The target was a DUF1090 domain-containing protein from Pseudomonadota, or possibly one domain of it. Its binding site was largely helical and combined charged side chains with a few nonpolar ones.

Target sequence: MKLAFKALLLVSLASPLYCAAQSKGCDAKRSSIEQEIAYARAHGNANRVDGLETALARLNANCTDESLKSEAQRKVAAAQKKLDERQHDLQKAKSEGKSAKKIAERQHKVDEAHADLERAQTEANE

Starting binder, a 63-residue minibinder: MSFLDRIREAKRRYATTDEEREAYDELERRVRGGAIDPDSKDAYALLALLRVDPDLAIEFLRR

Co-folded model of the target and the binder:
Amino acid sequence: MKLAFKALLLVSLASPLYCAAQSKGCDAKRSSIEQEIAYARAHGNANRVDGLETALARLNANCTDESLKSEAQRKVAAAQKKLDERQHDLQKAKSEGKSAKKIAERQHKVDEAHADLERAQTEANE
Amino acid sequence: MSFLDRIREAKRRYATTDEEREAYDELERRVRGGAIDPDSKDAYALLALLRVDPDLAIEFLRR
Repeated sequence: MKLAFKALLLVSLASPLYCAAQSKGCDAKRSSIEQEIAYARAHGNANRVDGLETALARLNANCTDESLKSEAQRKVAAAQKKLDERQHDLQKAKSEGKSAKKIAERQHKVDEAHADLERAQTEANE
Repeated sequence: MSFLDRIREAKRRYATTDEEREAYDELERRVRGGAIDPDSKDAYALLALLRVDPDLAIEFLRR
């Protein structure tokens, strides 16, 4: 029964999996483009192959973990600013006594901006 | 799947800012208007670039 306490070894086996995905942002983009190139080749679309190879070359030249982190932070900041603006528009409509329909339209814009912020925050944690 | 469908799918799947969504819309307008050939190397490159280097693609579409 003391051998059951060796279950701690199973926890250590699970930990290294994300090491292979550590460059997930840039490597995931490269892998996606490379899959599309393989598909375009298999279907004889030479113009798509050439266009995708051009995009891949630019990705390879420009994508780093730091550039993705900086981009993700800018996107989060932009999404927060948009949400703040939509919330201000909603509060102004309420204070001016706008119709229920106009208030509902502003609320919908707030909800959209909130969803965009959550998406940007999720992508920043990749 | 048409090139226009590819633009719309890429916009839905990858765009995360209003600026990026507008860039996809501008690409669609140029294709519909005949300024960009949807079967060309350049059309495919620009669509892929919107995903992999959106700031560069956005700058190109503003010229």

Every structure and binding effect described here was a computational prediction, not a measurement. Each variant was made from, and compared with, the best design so far, called the reference. All substitutions were in the binder.

Incorporating Ser40Tyr + Tyr44Asp was predicted to reduce affinity sharply. Loop residue Ser40 had only grazed target Asn47, while Tyr44, in helix 3, had hydrogen-bonded to target Asn45 and rested against Asn47 and Arg48. The variant could not be placed on the target with confidence. Trading a broad ring for a short carboxylate may have removed important packing, though added bulk at position 40 could also have been responsible.

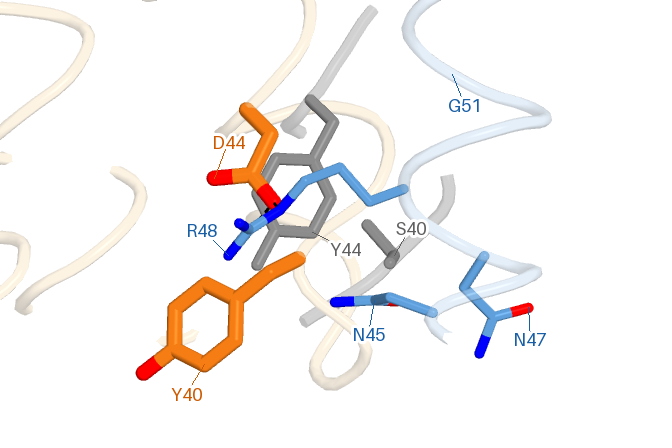
Ser40Tyr + Tyr44Asp near target Asn45, Asn47 and Arg48, with old side chains in gray, new ones in orange and target residues in blue. These views use one predicted model apiece and draw its polar contacts as dashes; the text goes by what most predictions agree on, which may be fewer bonds.

Were Asp18Pro + Glu20Asp adopted, the target would be held more weakly, according to the prediction. In helix 2, Asp18 had formed a salt bridge with target Lys82, although it lay near the like-charged Asp116, and Glu20 had paired with target Lys75. Pro18 made no lasting contact, and the shorter Asp20 scarcely reached Lys75. Either lost ion pair could have mattered.

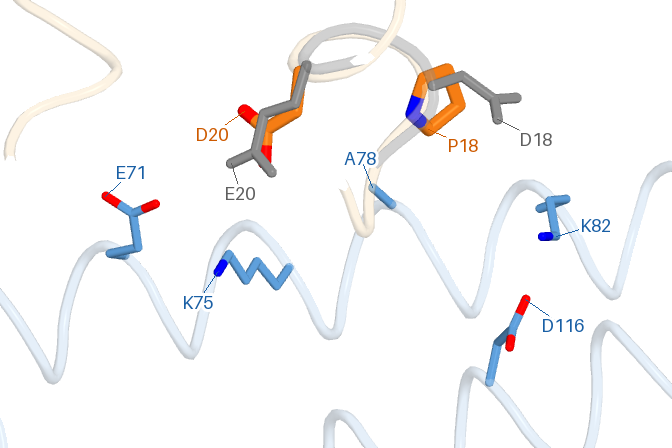
Asp18Pro + Glu20Asp with target Lys75, Lys82 and Asp116.

Thr16Glu + Arg21Asn was expected to leave the binder binding about as tightly. Loop residue Thr16 had hydrogen-bonded to target Lys75 and leaned on Arg119. Glu16 formed a salt bridge with Lys75 but approached the target's negative Glu123. In helix 2, Asn21 gave up the arginine's salt bridge to target Asp116. Gains and losses may have cancelled.

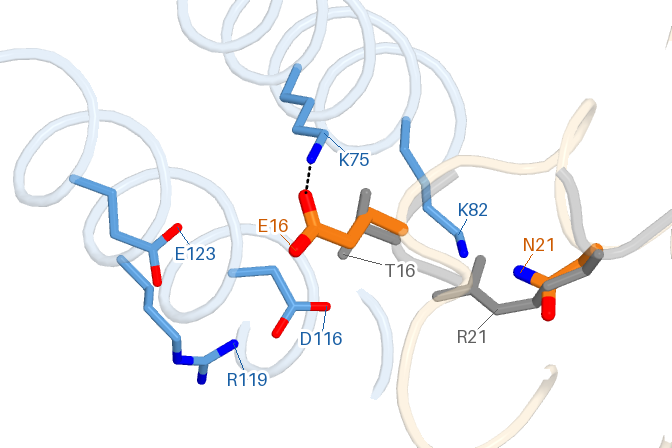
Thr16Glu + Arg21Asn with target Lys75, Asp116, Arg119 and Glu123.

Following Lys41Pro + Tyr44Trp, the modelled complex was more stable. Pro41 lay against target Asn47 and Asp50, as the lysine had. Trp44 kept the contact with target Arg48 but lost those with Asn45 and Asn47. Farther along helix 3, Arg51 gained a hydrogen bond to target Ser32, and Val52 met target Lys29. Proline can steady the start of a helix, and tryptophan offers arginine a broad face, so either might have seated the helix better. This variant became the reference.

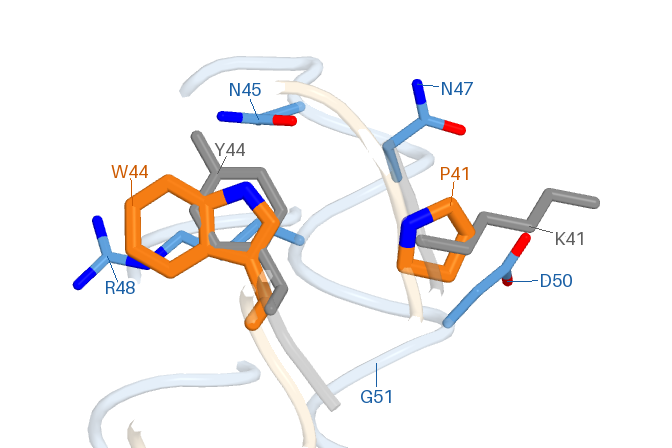
Lys41Pro + Tyr44Trp with target Asn45, Asn47, Arg48 and Asp50.

Incorporating Ala45Pro + Arg51Leu was predicted to lower affinity greatly. Both sites were in helix 3, where Ala45 had fitted against target Gly51 and Thr54, and Arg51 had engaged target Ser32 and Glu36. No reliable binding arrangement emerged. Proline within a helix disrupts backbone hydrogen bonding, and leucine cannot satisfy polar partners, so both were plausible causes.

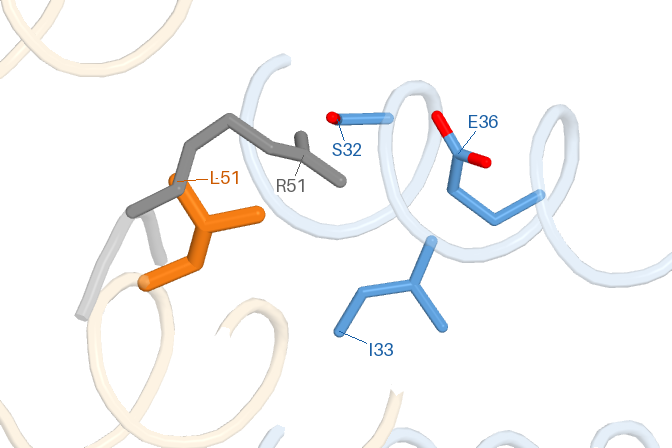
Arg51Leu with target Ser32, Ile33 and Glu36.

With Pro41Asn + Arg51Leu adopted, the target was predicted to be held far more weakly. Again the binding geometry was uncertain, leaving no dependable contacts to compare with those of Pro41 and Arg51. Sharing Leu51 with the preceding variant made that residue a suspect, but removing the proline beside target Asn47 and Asp50 could also have contributed.

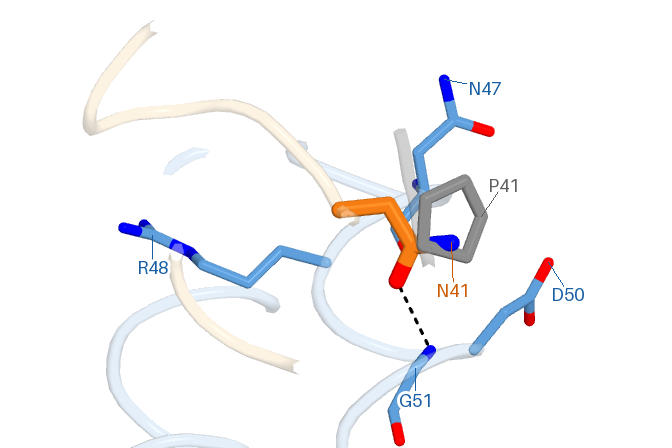
Pro41Asn with target Asn47, Arg48 and Asp50.

Arg51Asn + Asp53Trp left the binder's computed hold on the target about as tight. Asn51 lost the bonds to target Ser32 and Glu36. In the loop after helix 3, Asp53 had only brushed target Asn62, whereas Trp53 spread across Leu59, Asn62, Cys63 and Ser67. Binder Asp55 also settled against target Glu71. The new packing may have offset the loss, and the arginine was evidently not indispensable.

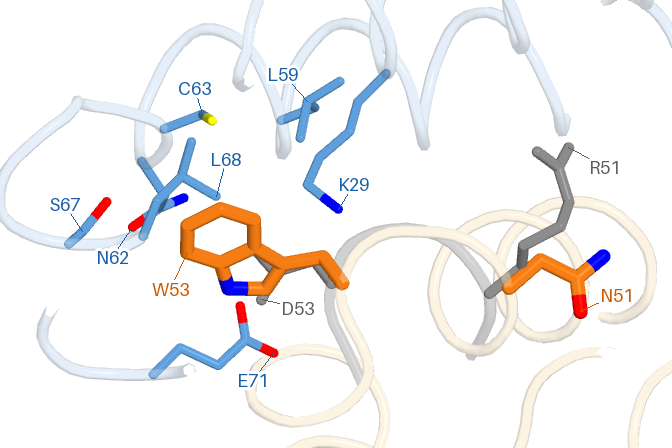
Arg51Asn + Asp53Trp with target Lys29, Leu59, Asn62, Cys63 and Ser67.

Following Asp18Glu, the complex was predicted to be about equally stable. The longer side chain kept the salt bridge to target Lys82, added one to Arg86 and no longer sat close to Asp116. These favorable-looking contacts brought no clear benefit, perhaps because exposed ion pairs compete with water.

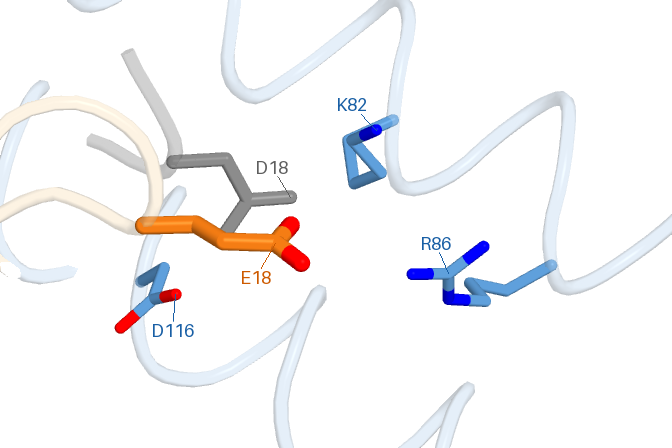
Asp18Glu with target Lys82, Arg86 and Asp116.

Incorporating Asp18Glu + Glu19Tyr was not predicted to alter affinity appreciably. This time Glu18 found no stable partner in place of target Lys82. Its helix 2 neighbor exchanged a salt bridge to target Arg74 for aromatic packing on the same residue. Binder Leu56 reached target Asn62, while binder Arg63 approached the like-charged target Arg58. The ion pairs at positions 18 and 19 appeared replaceable.

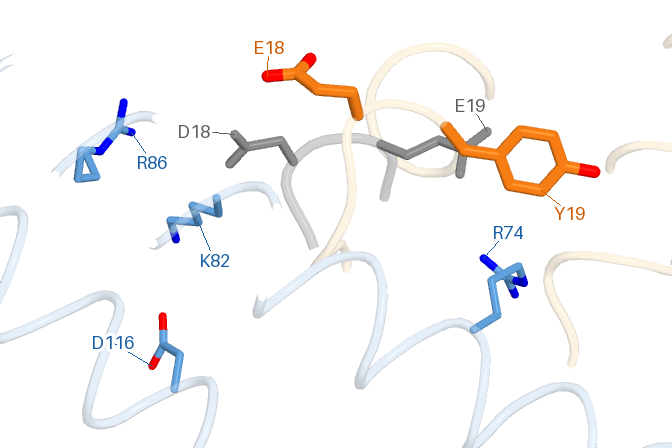
Asp18Glu + Glu19Tyr with target Arg74, Lys82 and Arg86.

Were Asp18Glu + Asp53Leu adopted, the target would be held more tightly in the model. Glu18 retained the pairing with target Lys82. Leu53 replaced a barely engaged carboxylate and nestled against target Arg58, Leu59 and Asn62. Since Asp18Glu alone had changed little, the gain probably came from covering this partly nonpolar patch with leucine. Both substitutions entered the reference.

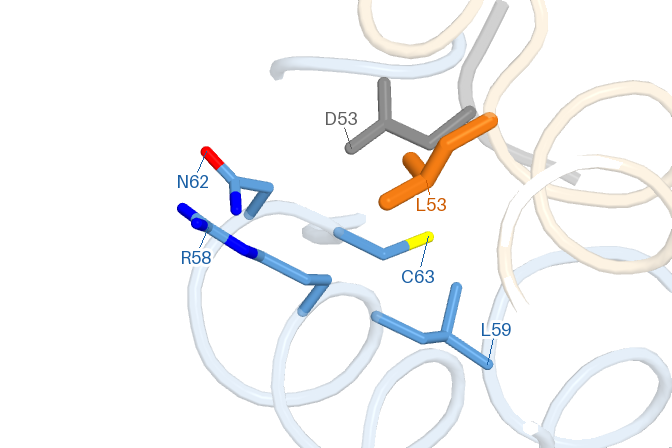
Asp53Leu with target Arg58, Leu59 and Asn62.

Arg21Gln + Ala45Thr was expected to leave binding about as tight. Gln21 lost the salt bridge to target Asp116 but also escaped the positive target Arg119. Thr45 kept the alanine's contacts with target Gly51 and Thr54, reached Ala55 and hydrogen-bonded to the Gly51 backbone. There seemed to be room for a slightly larger side chain, although the pair brought no net advantage.

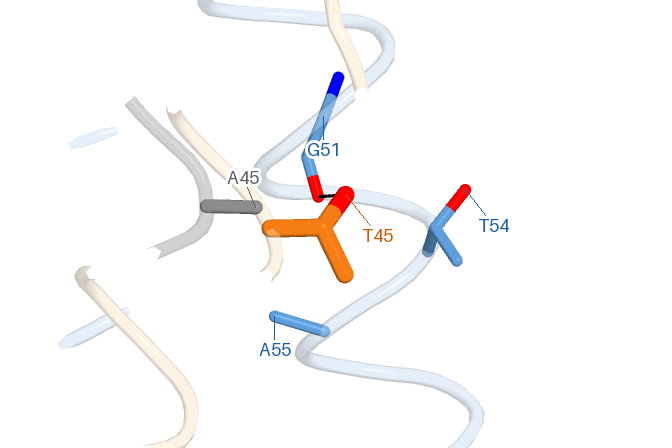
Ala45Thr with target Gly51, Thr54 and Ala55.

Following Leu53Phe + Asp55Leu, the computed stability of the complex was much the same. Phe53 stayed on target Leu59 and Asn62, exchanging Arg58 for Cys63. In helix 4, Leu55 removed both the repulsion from target Glu71 and the salt bridge to Arg74. Binder Glu18 gained a backbone hydrogen bond with target Asp116, and binder Arg21 paired with target Glu112. The changes may have balanced out.

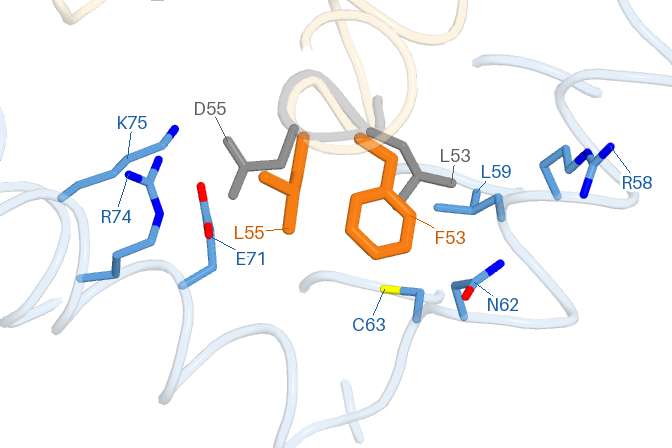
Leu53Phe + Asp55Leu with target Leu59, Asn62, Cys63, Glu71 and Arg74.

Incorporating Arg51Asn + Leu56Asp had little effect on predicted affinity. Asn51 again let go of target Ser32 and Glu36. In helix 4, Asp56 replaced packing on target Arg58 with a salt bridge to it, while binder Val52 and Leu53 lost some packing. The new ion pair may have compensated. Because both Asn51 variants were tolerated, losing the arginine's bonds could not by itself explain the Leu51 outcomes.

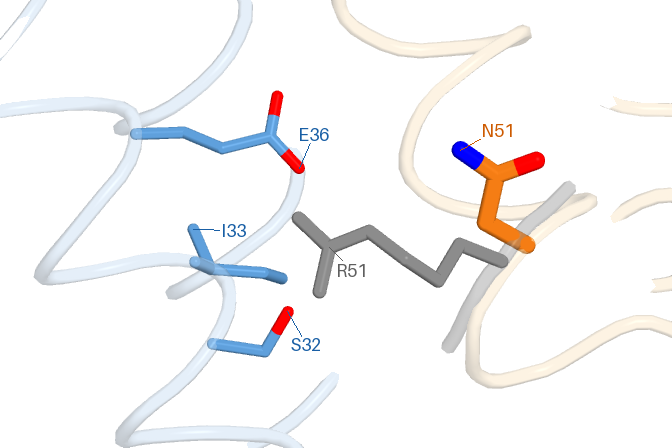
Arg51Asn with target Ser32, Ile33 and Glu36.

With Asp55Glu adopted, the target was expected to be held more tightly. Asp55 had touched target Glu71 and paired with Arg74, whereas Glu55 showed only proximity to the like-charged Glu71. Binder Thr16 regained contact with target Arg119 and binder Glu20 moved clear of Glu71, but Leu53 lost target Arg58 and Asn62. The contacts did not readily explain the gain, and glutamate's greater helix propensity was one possibility. This variant became the reference.

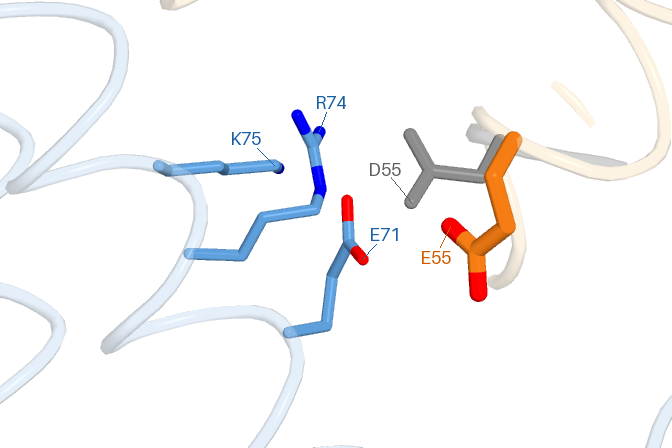
Asp55Glu with target Glu71, Arg74 and Lys75.

Leu53Val was predicted to leave the binder binding less tightly. Both side chains touched target Leu59, so the partner was unchanged. The shorter, beta-branched valine may have covered it less fully or suited the loop backbone less well. Nonpolar character alone was apparently insufficient here.

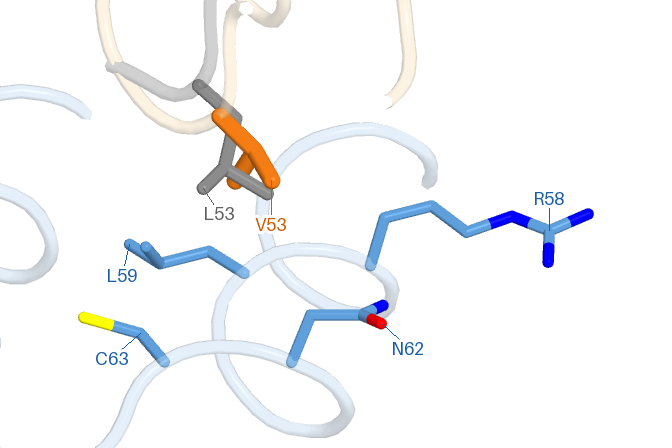
Leu53Val with target Arg58, Leu59 and Asn62.

Following Arg6Phe + Leu53Phe, the modelled complex was less stable. In helix 1, Arg6 had lain near the like-charged target Arg48, which Phe6 hardly touched. Phe53 extended from target Leu59 to Asn62 and Cys63. Less repulsion and broader packing did not account for a decline. Phe53 had been tolerated earlier, which cast some suspicion on Phe6, but neither was tested alone.

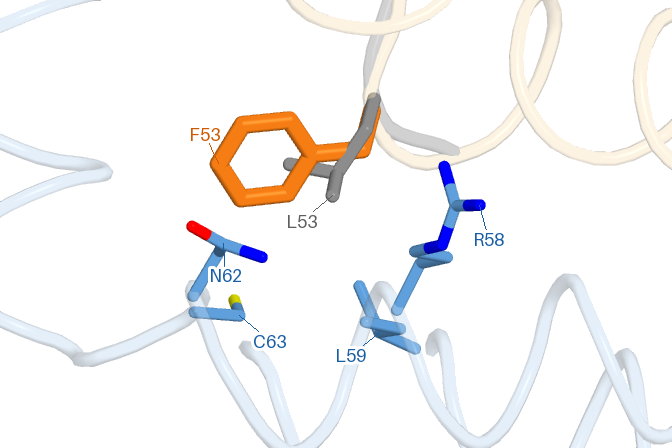
Leu53Phe with target Leu59, Asn62 and Cys63.

Incorporating Glu20Asp + Leu49Phe was predicted to reduce affinity. Asp20 kept the salt bridge to target Lys75, and Phe49, in helix 3, met target Ala55 and Arg58 as leucine had. Elsewhere contacts shifted: binder Thr16 left target Arg119 and Glu18 lost target Lys82, while binder Leu53 and Pro54 gained packing. The shorter acid or the bulkier ring may have nudged the binder out of position. Both variants containing Asp20 had now fallen behind, each with a second substitution.

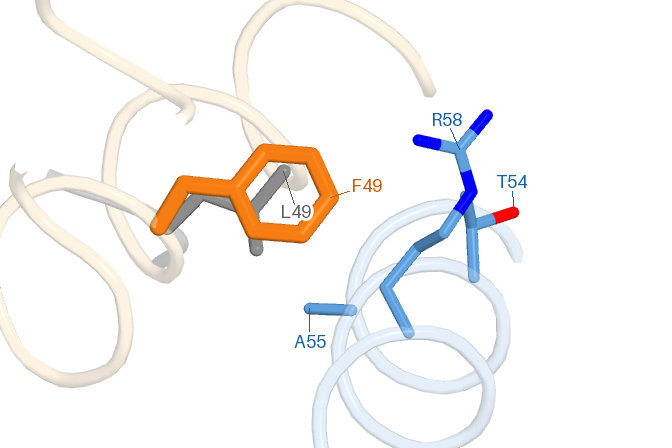
Leu49Phe with target Thr54, Ala55 and Arg58.

Were Leu56Met adopted, the target would be held about equally tightly, by prediction. The flexible methionine kept the contact with target Arg58 and extended to Asn62. Binder Leu53 recovered target Arg58 and Asn62, and binder Glu55 paired with target Arg74. These additional contacts gave no clear advantage, so the reference was kept.

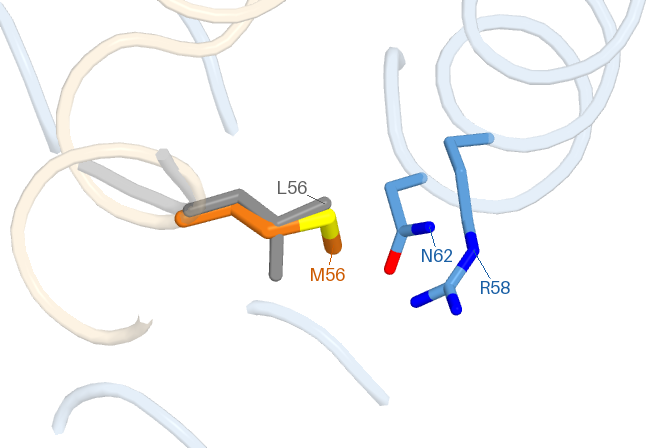
Leu56Met with target Arg58 and Asn62.

The best design overall carried Asp18Glu + Lys41Pro + Tyr44Trp + Asp53Leu + Asp55Glu. It was predicted to bind far better than the starting binder, with a confidently modelled interface.

Final binder sequence: MSFLDRIREAKRRYATTEEEREAYDELERRVRGGAIDPDSPDAWALLALLRVLPELAIEFLRR

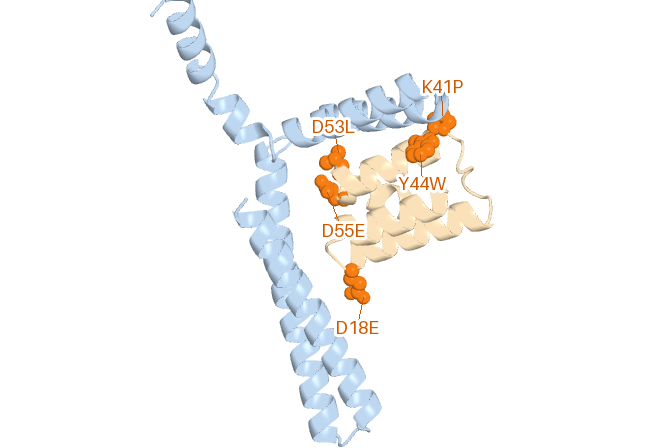
The whole final complex, with the target in pale blue, the binder in pale orange and side chains that differ from the start as orange spheres.

For this target, the predictions favored an interface carried by binder helix 3 and the loop after it. They preferred Pro41 and Trp44, as a pair, against target Asn47, Asp50 and Arg48, and accepted a small alanine or threonine at position 45 over target Gly51. Leu49 and Val52 supplied packing against target Ala55 and Leu59, respectively. Position 53 did best with leucine on target Leu59. Aromatics there brought no net gain in the combinations tried, and valine was worse. At position 51, arginine matched target Ser32 and Glu36, and asparagine was tolerated alongside other substitutions.

Around this core, the predictions favored glutamate over aspartate at position 55 and, less certainly, at position 20, which faced target Lys75. Either acid served at position 18 near target Lys82, and positions 16, 19, 21 and 56 appeared permissive. Substitutions to avoid were Val53 and, with the caveat that they were only tried in pairs, Tyr40 with Asp44, Leu51 with Pro45 or Asn41, Asp20 with Pro18 or Phe49, and Phe6 with Phe53. Extra salt bridges or wider contact did not reliably improve predicted binding.